Scientist: A tyrosine near the end of the target chain sits amid a cluster of binder side chains. The target is a bacterial GIY-YIG domain-containing protein, and the binder is a nanobody, numbered sequentially.

Target: MDLWHVYILKCCDGTLYTGIAKDVVARVKKHNSGQGAKYTRGRLPVELLYTESVGPHGDALRREMEIKRMSAGKKRKLVYSG

Starting nanobody: EVQLQESGGGLVQAGGSLRLSCAASGRGFSLYDVGWFRQAPGKEREFVAEISGRNGRTYYADSVKGRFTISRDNAKNTVYLQMNSLKPEDTAVYYCAASTSAEIGKTYWGQGTQVTVSS

Predicted complex (target, then binder):
Amino acid sequence: MDLWHVYILKCCDGTLYTGIAKDVVARVKKHNSGQGAKYTRGRLPVELLYTESVGPHGDALRREMEIKRMSAGKKRKLVYSG
Amino acid sequence: EVQLQESGGGLVQAGGSLRLSCAASGRGFSLYDVGWFRQAPGKEREFVAEISGRNGRTYYADSVKGRFTISRDNAKNTVYLQMNSLKPEDTAVYYCAASTSAEIGKTYWGQGTQVTVSS
Repeated sequence: MDLWHVYILKCCDGTLYTGIAKDVVARVKKHNSGQGAKYTRGRLPVELLYTESVGPHGDALRREMEIKRMSAGKKRKLVYSG
Repeated sequence: EVQLQESGGGLVQAGGSLRLSCAASGRGFSLYDVGWFRQAPGKEREFVAEISGRNGRTYYADSVKGRFTISRDNAKNTVYLQMNSLKPEDTAVYYCAASTSAEIGKTYWGQGTQVTVSS
């Protein structure tokens, strides 16, 4: 029932944004329409680079926090891992 | 599908320079983000630099900022890493990798090229 994903966007300035959503495609469209997070609204357009299916919302939140703690270099390593 | 070939590695004295090349075969390479990674013996592979496909923006690891420059020549399907002011700690196998949002979950890697910086 609850299938949450973690995703990573590349912002226009090259920085990476991490978030969670049940429908990543819809969430990316919301970001690019300017109706997403404050961080991305100032850095449009954004480009989806990475998705990972997690499951329950709590697990997705924990995974999101884990990724946000990564250095920028580690996040890029994750994006390039496939 | 993209195949990548690194070249330009070698032995160089500290303070010296090398230019690495990442040559690609395959269509649409200009749309790929291309990253350089490196791996020293006994260490994890680490990010070095990236150049974005569509807008050409660059991003560098803190350890190489100001010393390394990534660039691309789309006419030659090649990405370069100019490495200046080389230090012994830059010694590693350097790999290029290509990724694109059109193929999320698929990364193409080169075979690597050895860079050795002697003191």

Colleague: That is the target's Tyr80, on a helix with Arg76 and Lys77. All the structures and binding verdicts here are computed, not measured.

Scientist: Would D33H+Y59N be considered affinity-maturing?

Colleague: No, predicted affinity erodes sharply. In the parent sequence, CDR1's Asp33 forms a salt bridge with target Lys10, and CDR2's Tyr59 rests against target Arg76. The variant has no reliable pose, and either loss could be responsible.

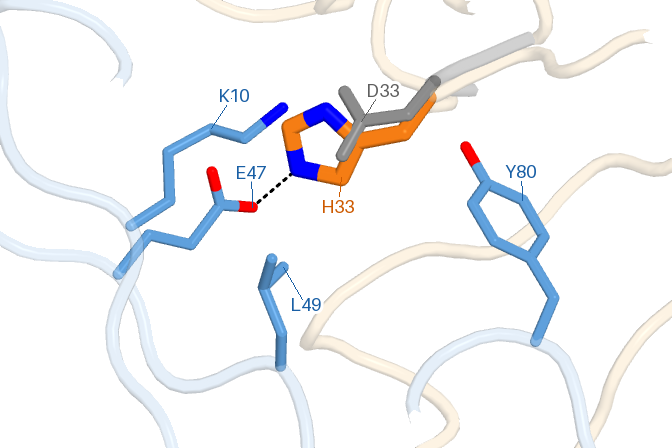
D33H near target Lys10 and Glu47, with the old side chain gray, the new orange and target residues blue. Only one of the repeated predictions is pictured each time, with dashes for its possible hydrogen bonds; the discussion ignores those that don't recur across predictions.

Scientist: Does V34T+R57E+A97Y+K106P hurt binding?

Colleague: Yes, badly, in the prediction. CDR2's Arg57 hydrogen-bonds to the target's Cys12 backbone and lies against Asp13, which might repel glutamate. But CDR3's Ala97 also grows beside target Tyr80, and two marginal contacts change. With no credible pose, blame stays unassigned.

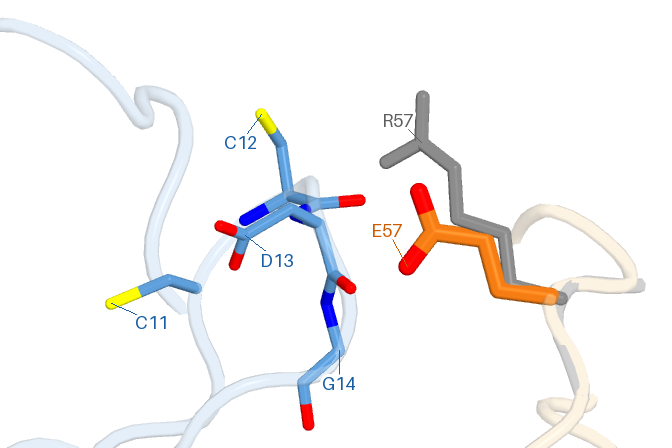
R57E, overlaid on the parent pose, near target Cys12 and Asp13.

Scientist: Is the interaction likely to be reinforced by E50I+Y59Q?

Colleague: No, likely severely undermined. CDR2's Glu50 bridges target Lys10 and Arg76 and hydrogen-bonds to Tyr80. Isoleucine can do neither, which may explain the uncertain docking, though the binder's Tyr59 goes too.

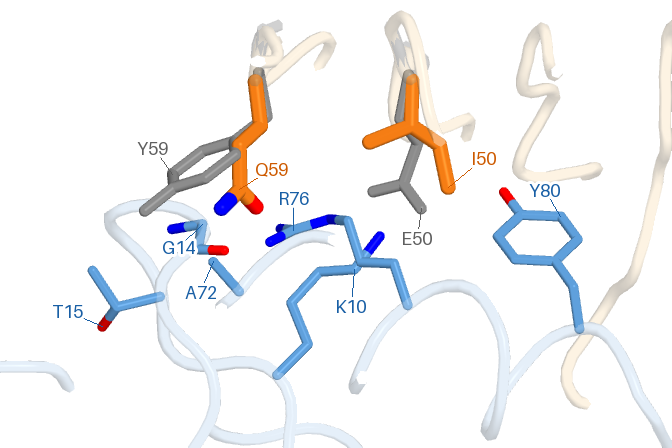
E50I+Y59Q, overlaid on the parent pose, near target Lys10, Arg76 and Tyr80.

Scientist: Predict the consequence of Y59P+G105N for target engagement.

Colleague: Probably stronger engagement, so this becomes the parent sequence. Pro59 keeps the packing against target Arg76. In CDR3, Gly105 only brushes target Gly82, whereas Asn105 hydrogen-bonds to both backbone and side chain of target Thr51. The binder's Ile104 also gains packing on that strand, while its Ser101 loses some. The new bonds plausibly help, but neither edit is isolated.

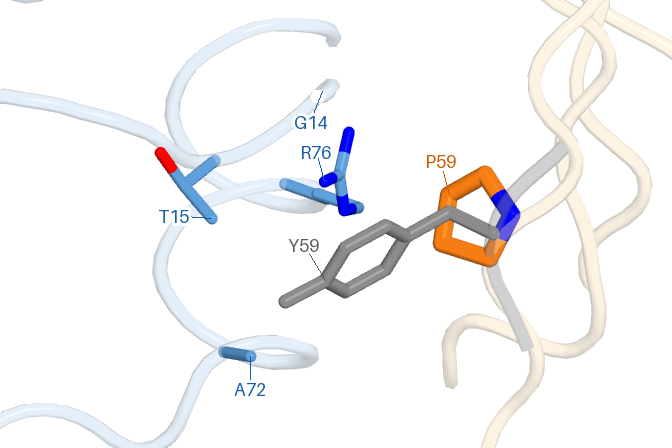
Y59P near target Gly14 and Arg76.

Scientist: Does R54Y count as affinity maturation?

Colleague: No, modelled affinity drops steeply. CDR2's Arg54 pairs with target Glu47 in the parent sequence, and tyrosine yields no dependable pose. The missing charge, the rigid ring or both could be at fault.

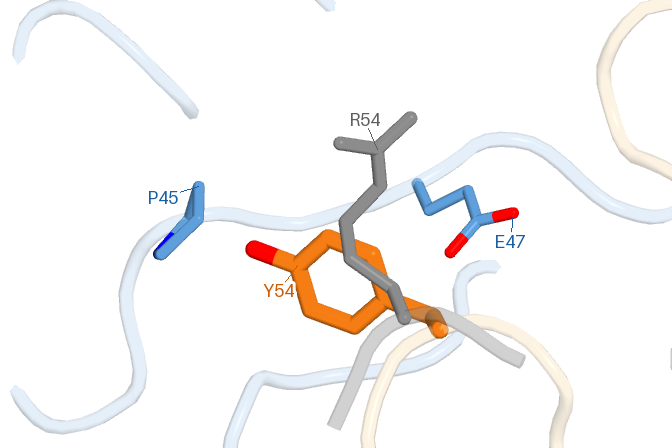
R54Y near target Pro45 and Glu47.

Scientist: Does A97L hurt binding?

Colleague: Yes, it is predicted to hurt greatly. The binder's Ala97 lies against target Tyr80, and leucine leaves no convincing pose. I infer there is room for a methyl group and little more.

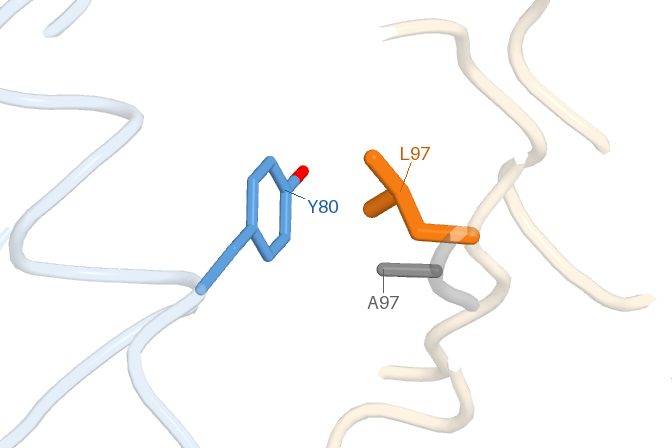
A97L beside target Tyr80.

Scientist: Would N105T reinforce the interaction?

Colleague: No, it is likely heavily undermined, with no trustworthy pose. Shorter threonine may miss the bonds the binder's Asn105 makes to target Thr51. Since glycine docks without them, threonine's branched shape may also fit this loop poorly.

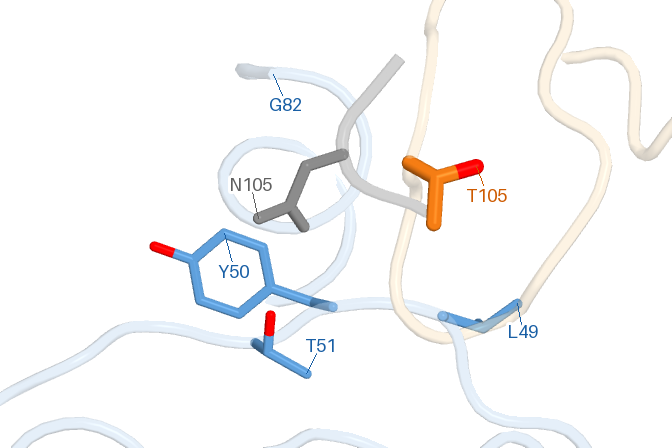
N105T, overlaid on the parent pose, near target Tyr50 and Thr51.

Scientist: What do you predict for R54K+N55M+P59D+A98Y?

Colleague: Probably far weaker engagement. In CDR2, lysine keeps the charge facing target Glu47, but methionine gives up Asn55's hydrogen bond to the target's Cys12 backbone, and Pro59 leaves target Arg76. CDR3's Ala98, which grazes target Tyr80, becomes bulky. No clear pose emerges to separate these effects.

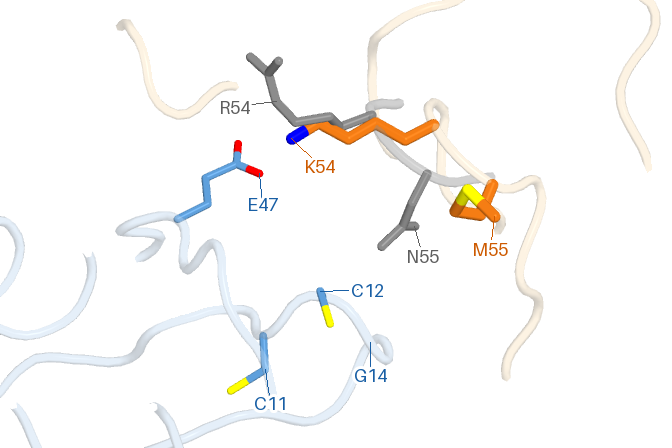
R54K+N55M near target Cys12 and Glu47.

Scientist: Would S99V be considered affinity-maturing?

Colleague: Yes, it matures predicted affinity and is carried forward. CDR3's Ser99 and its replacement both touch target Tyr80, but valine's nonpolar surface presumably suits the ring better. The binder's Gly35 also gains a backbone hydrogen bond to that tyrosine, and its Asp33 no longer sits close to the like-charged target Glu47.

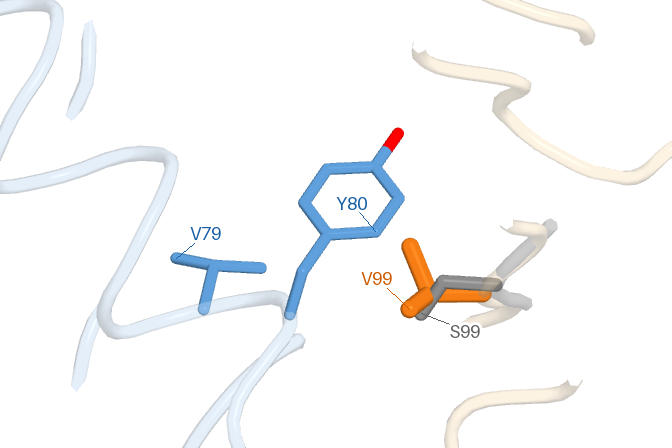
S99V near target Val79 and Tyr80.

Scientist: Is G35V+T100V harmful to binding?

Colleague: Yes, very, by the prediction, and docking becomes uncertain. A side chain at CDR1's Gly35 could crowd target Tyr80, which its backbone binds. CDR3's Thr100 hardly reaches target Leu49, so I suspect the first edit without being able to isolate it.

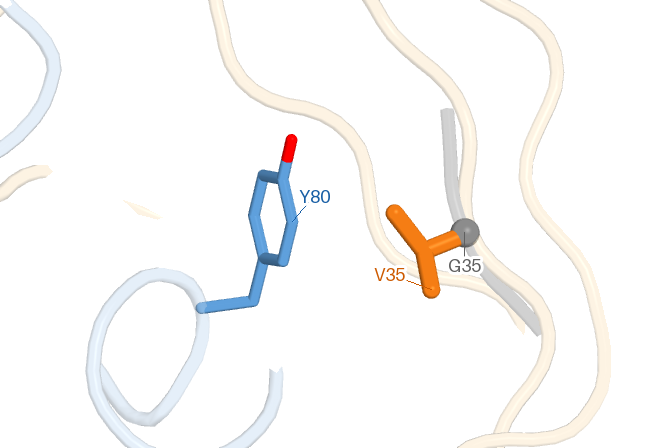
G35V beside target Tyr80.

Scientist: Is P59E+A97Y likely to reinforce the interaction?

Colleague: No, it is likely much weakened, with no reliable pose. Glutamate in place of the binder's Pro59 might seem to suit target Arg76, but tyrosine at 97 probably crowds target Tyr80, as leucine seems to. That could mask any benefit.

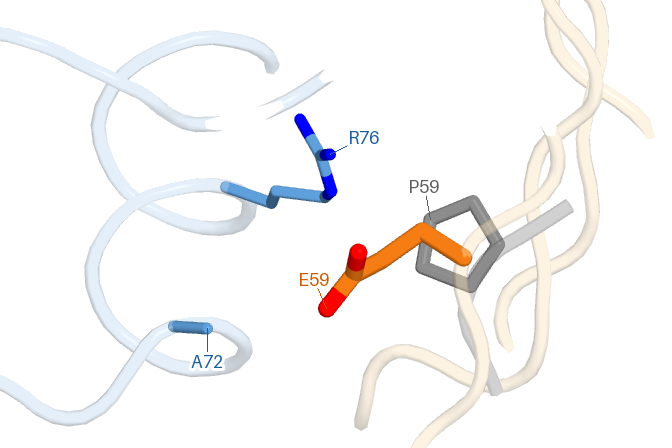
P59E near target Ala72 and Arg76.

Scientist: Predict the effect of V99T on engagement.

Colleague: Probably weaker engagement. The binder's Thr99 still meets target Tyr80 and has nearly valine's shape, but a hydroxyl replaces a methyl. Together with serine's showing, that suggests a preference for nonpolar contact here.

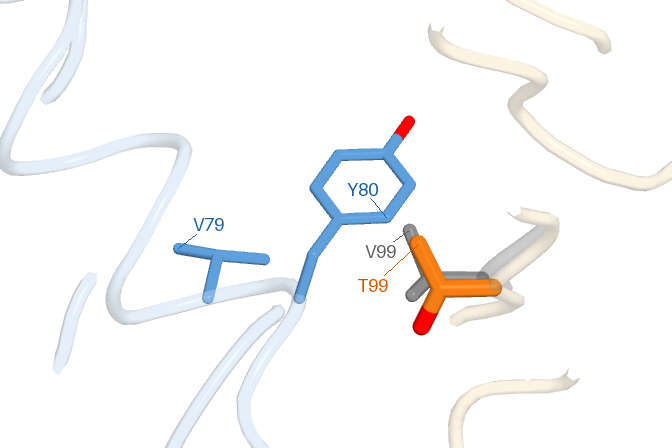
V99T near target Val79 and Tyr80.

Scientist: Does S52K+S101Y mature affinity?

Colleague: No, computed affinity erodes sharply. CDR2's Ser52 hydrogen-bonds to target Lys10, whereas Lys52 merely lies against it, positive beside positive. CDR3's Tyr101, like the serine, makes only glancing contact. Salt bridges from binder Glu50 to target Lys10 and from binder Arg54 to target Glu47 vanish. Repulsion is a plausible cause, though both edits are suspects.

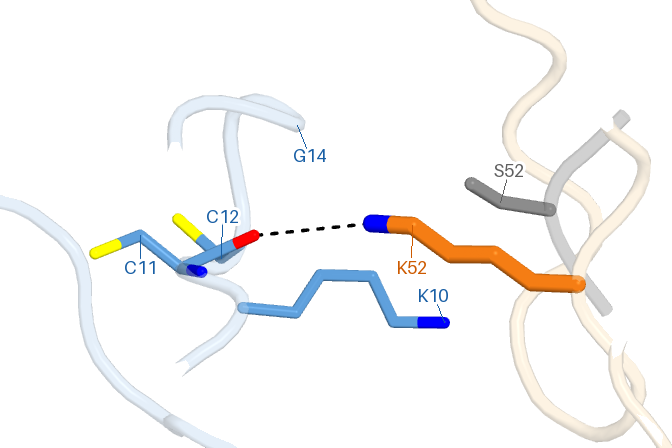
S52K near target Lys10 and Cys12.

Scientist: Does E50D+S52G hurt binding?

Colleague: No, predicted binding is essentially unchanged, and the parent sequence stays. The binder's Asp50 holds target Arg76 and Tyr80 but falls short of Lys10, and Gly52 drops serine's hydrogen bond to that lysine. Binder Asp33 now packs against it, perhaps compensating. Binder Arg54 loses its salt bridge and Trp109 its packing, and the contacts don't explain why that costs so little.

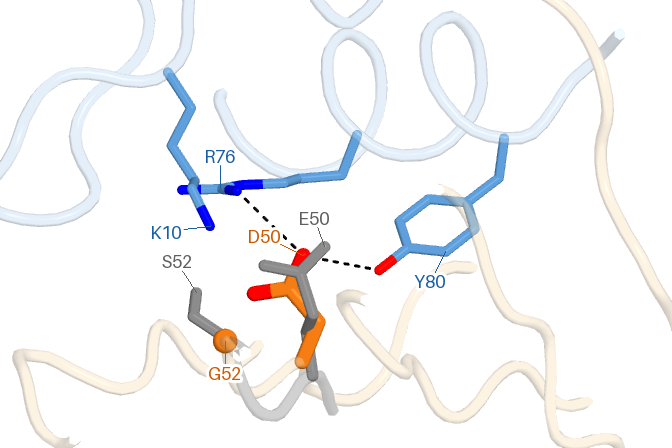
E50D+S52G near target Lys10, Arg76 and Tyr80.

Scientist: Is the interaction reinforced by T107S?

Colleague: No, likely left as is, so the edit isn't kept. CDR3's Ser107 retains threonine's packing and hydrogen bond to target Tyr80's backbone and adds a bond to Gly82's. Framework Trp109 also gains a bond to that tyrosine's backbone. Extra hydrogen bonds may bring little when water could satisfy the same groups.

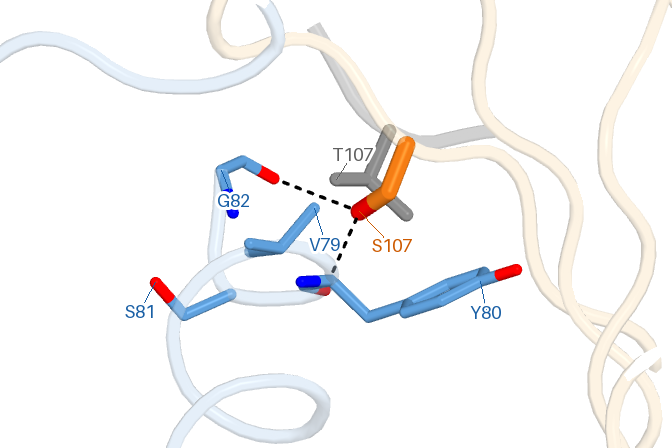
T107S near target Tyr80 and Gly82.

Scientist: Predict the consequence of N55Y+V99Y+N105A+T107E.

Colleague: Probably much weaker engagement, without a credible pose. The binder gives up the side chains that hydrogen-bond to target Cys12, Thr51 and Tyr80, and puts a large ring at 99, where valine fits against Tyr80. Any of these could contribute.

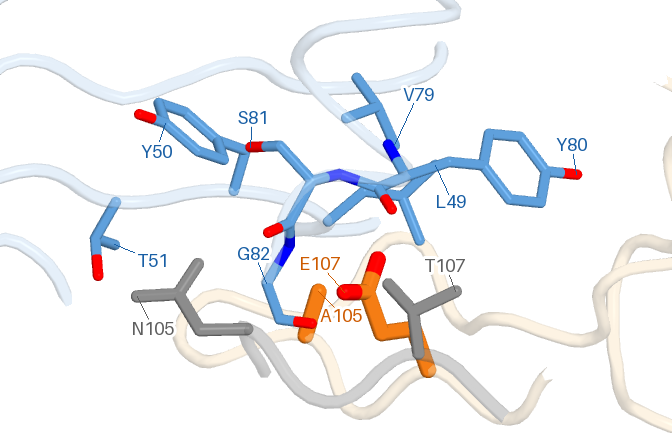
T107E+N105A, overlaid on the parent pose, near target Thr51 and Tyr80.

Scientist: Would E50Q+A97E+A98Y+N105H be affinity-maturing?

Colleague: No, expected affinity falls a long way, and no pose is dependable. The binder loses Glu50's charge facing target Lys10 and Arg76, enlarges both alanines beside target Tyr80, and replaces its Asn105 at target Thr51. Their separate costs are unknown.

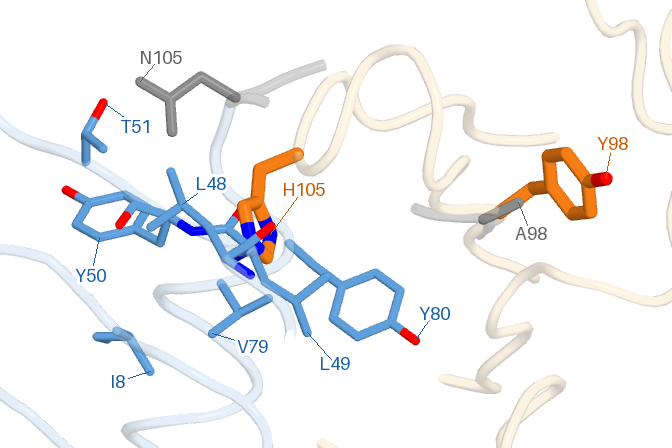
N105H+A98Y, overlaid on the parent pose, near target Thr51 and Tyr80.

Scientist: Does S52L+S101P+A102R+T107S hurt binding?

Colleague: No, it is predicted to help, and it becomes the parent sequence. The binder's Leu52 trades serine's hydrogen bond for packing against target Lys10 and Gly14. Pro101 settles on target Glu47 and Leu49, which serine only skims. Position 102 makes no lasting contact either way, and Ser107 again reaches target Gly82. Binder Arg54 and Val99 gain packing too, although Asp33 nears target Glu47 again. Since T107S alone is neutral, the added packing is the likelier explanation.

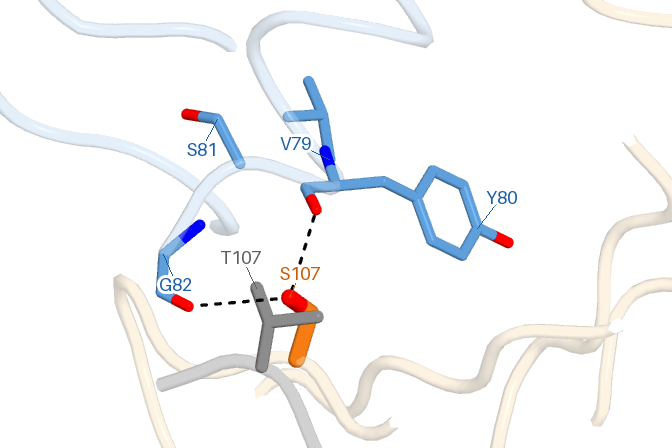
T107S near target Tyr80, Ser81 and Gly82.

Scientist: Is P101V likely to reinforce the interaction?

Colleague: No, likely undermined. The binder's Val101 keeps proline's contact with target Glu47 but loses Leu49, although binder Ile104 picks that up. Proline's ring may fit the strand better or hold CDR3 in shape.

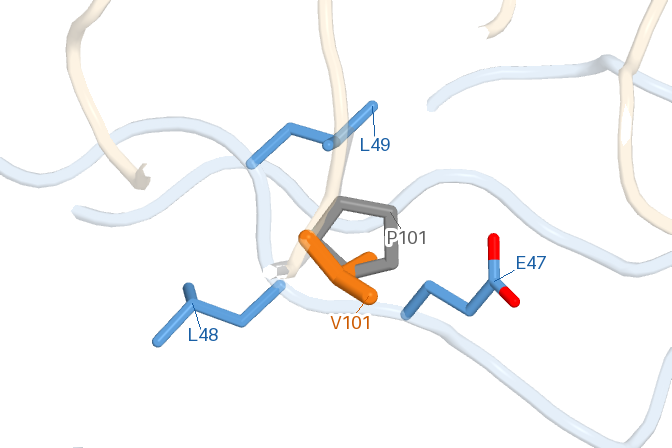
P101V near target Glu47 and Leu49.

Scientist: Which design comes out best overall?

Colleague: The one carrying S52L+Y59P+S99V+S101P+A102R+G105N+T107S, with a confident modelled interface and far better predicted binding than the start.

Final nanobody: EVQLQESGGGLVQAGGSLRLSCAASGRGFSLYDVGWFRQAPGKEREFVAEILGRNGRTPYADSVKGRFTISRDNAKNTVYLQMNSLKPEDTAVYYCAAVTPREINKSYWGQGTQVTVSS

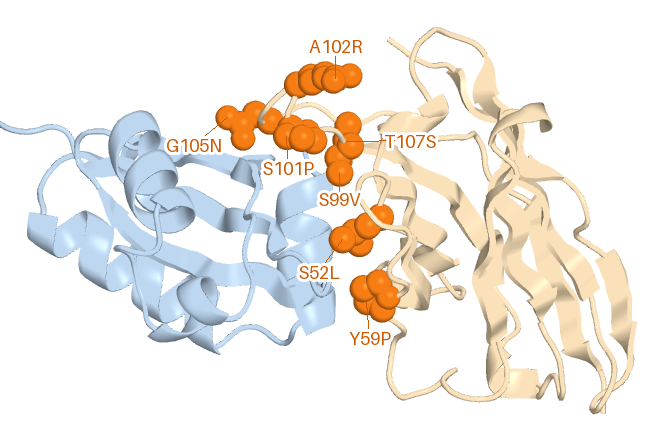
The final complex, with the target pale blue, the binder pale orange and side chains that differ from the start as orange spheres.

Scientist: So what does this target want from a binder?

Colleague: The predictions favor a snug cradle for target Tyr80: small Ala97, nonpolar Val99, a hydroxyl at 107 and probably glycine at 35. Framework Phe37, Phe47 and Trp109 pack on the same helix and Glu44 pairs with its Lys77, though no variant tests them.

They also favor acids at binder positions 33 and 50 facing target Lys10 and Arg76, and Arg54 facing target Glu47. Along the target's strands, Pro101 and Asn105 each beat the single substitution tried. Leu52 and Pro59 belong to the best design, but their benefit is never isolated.

Avoid bulk at binder position 97, polarity at 99, tyrosine at 54 and threonine at 105. Less certainly, avoid removing the acid at 50 or placing a positive charge at 52, beside the target's Lys10.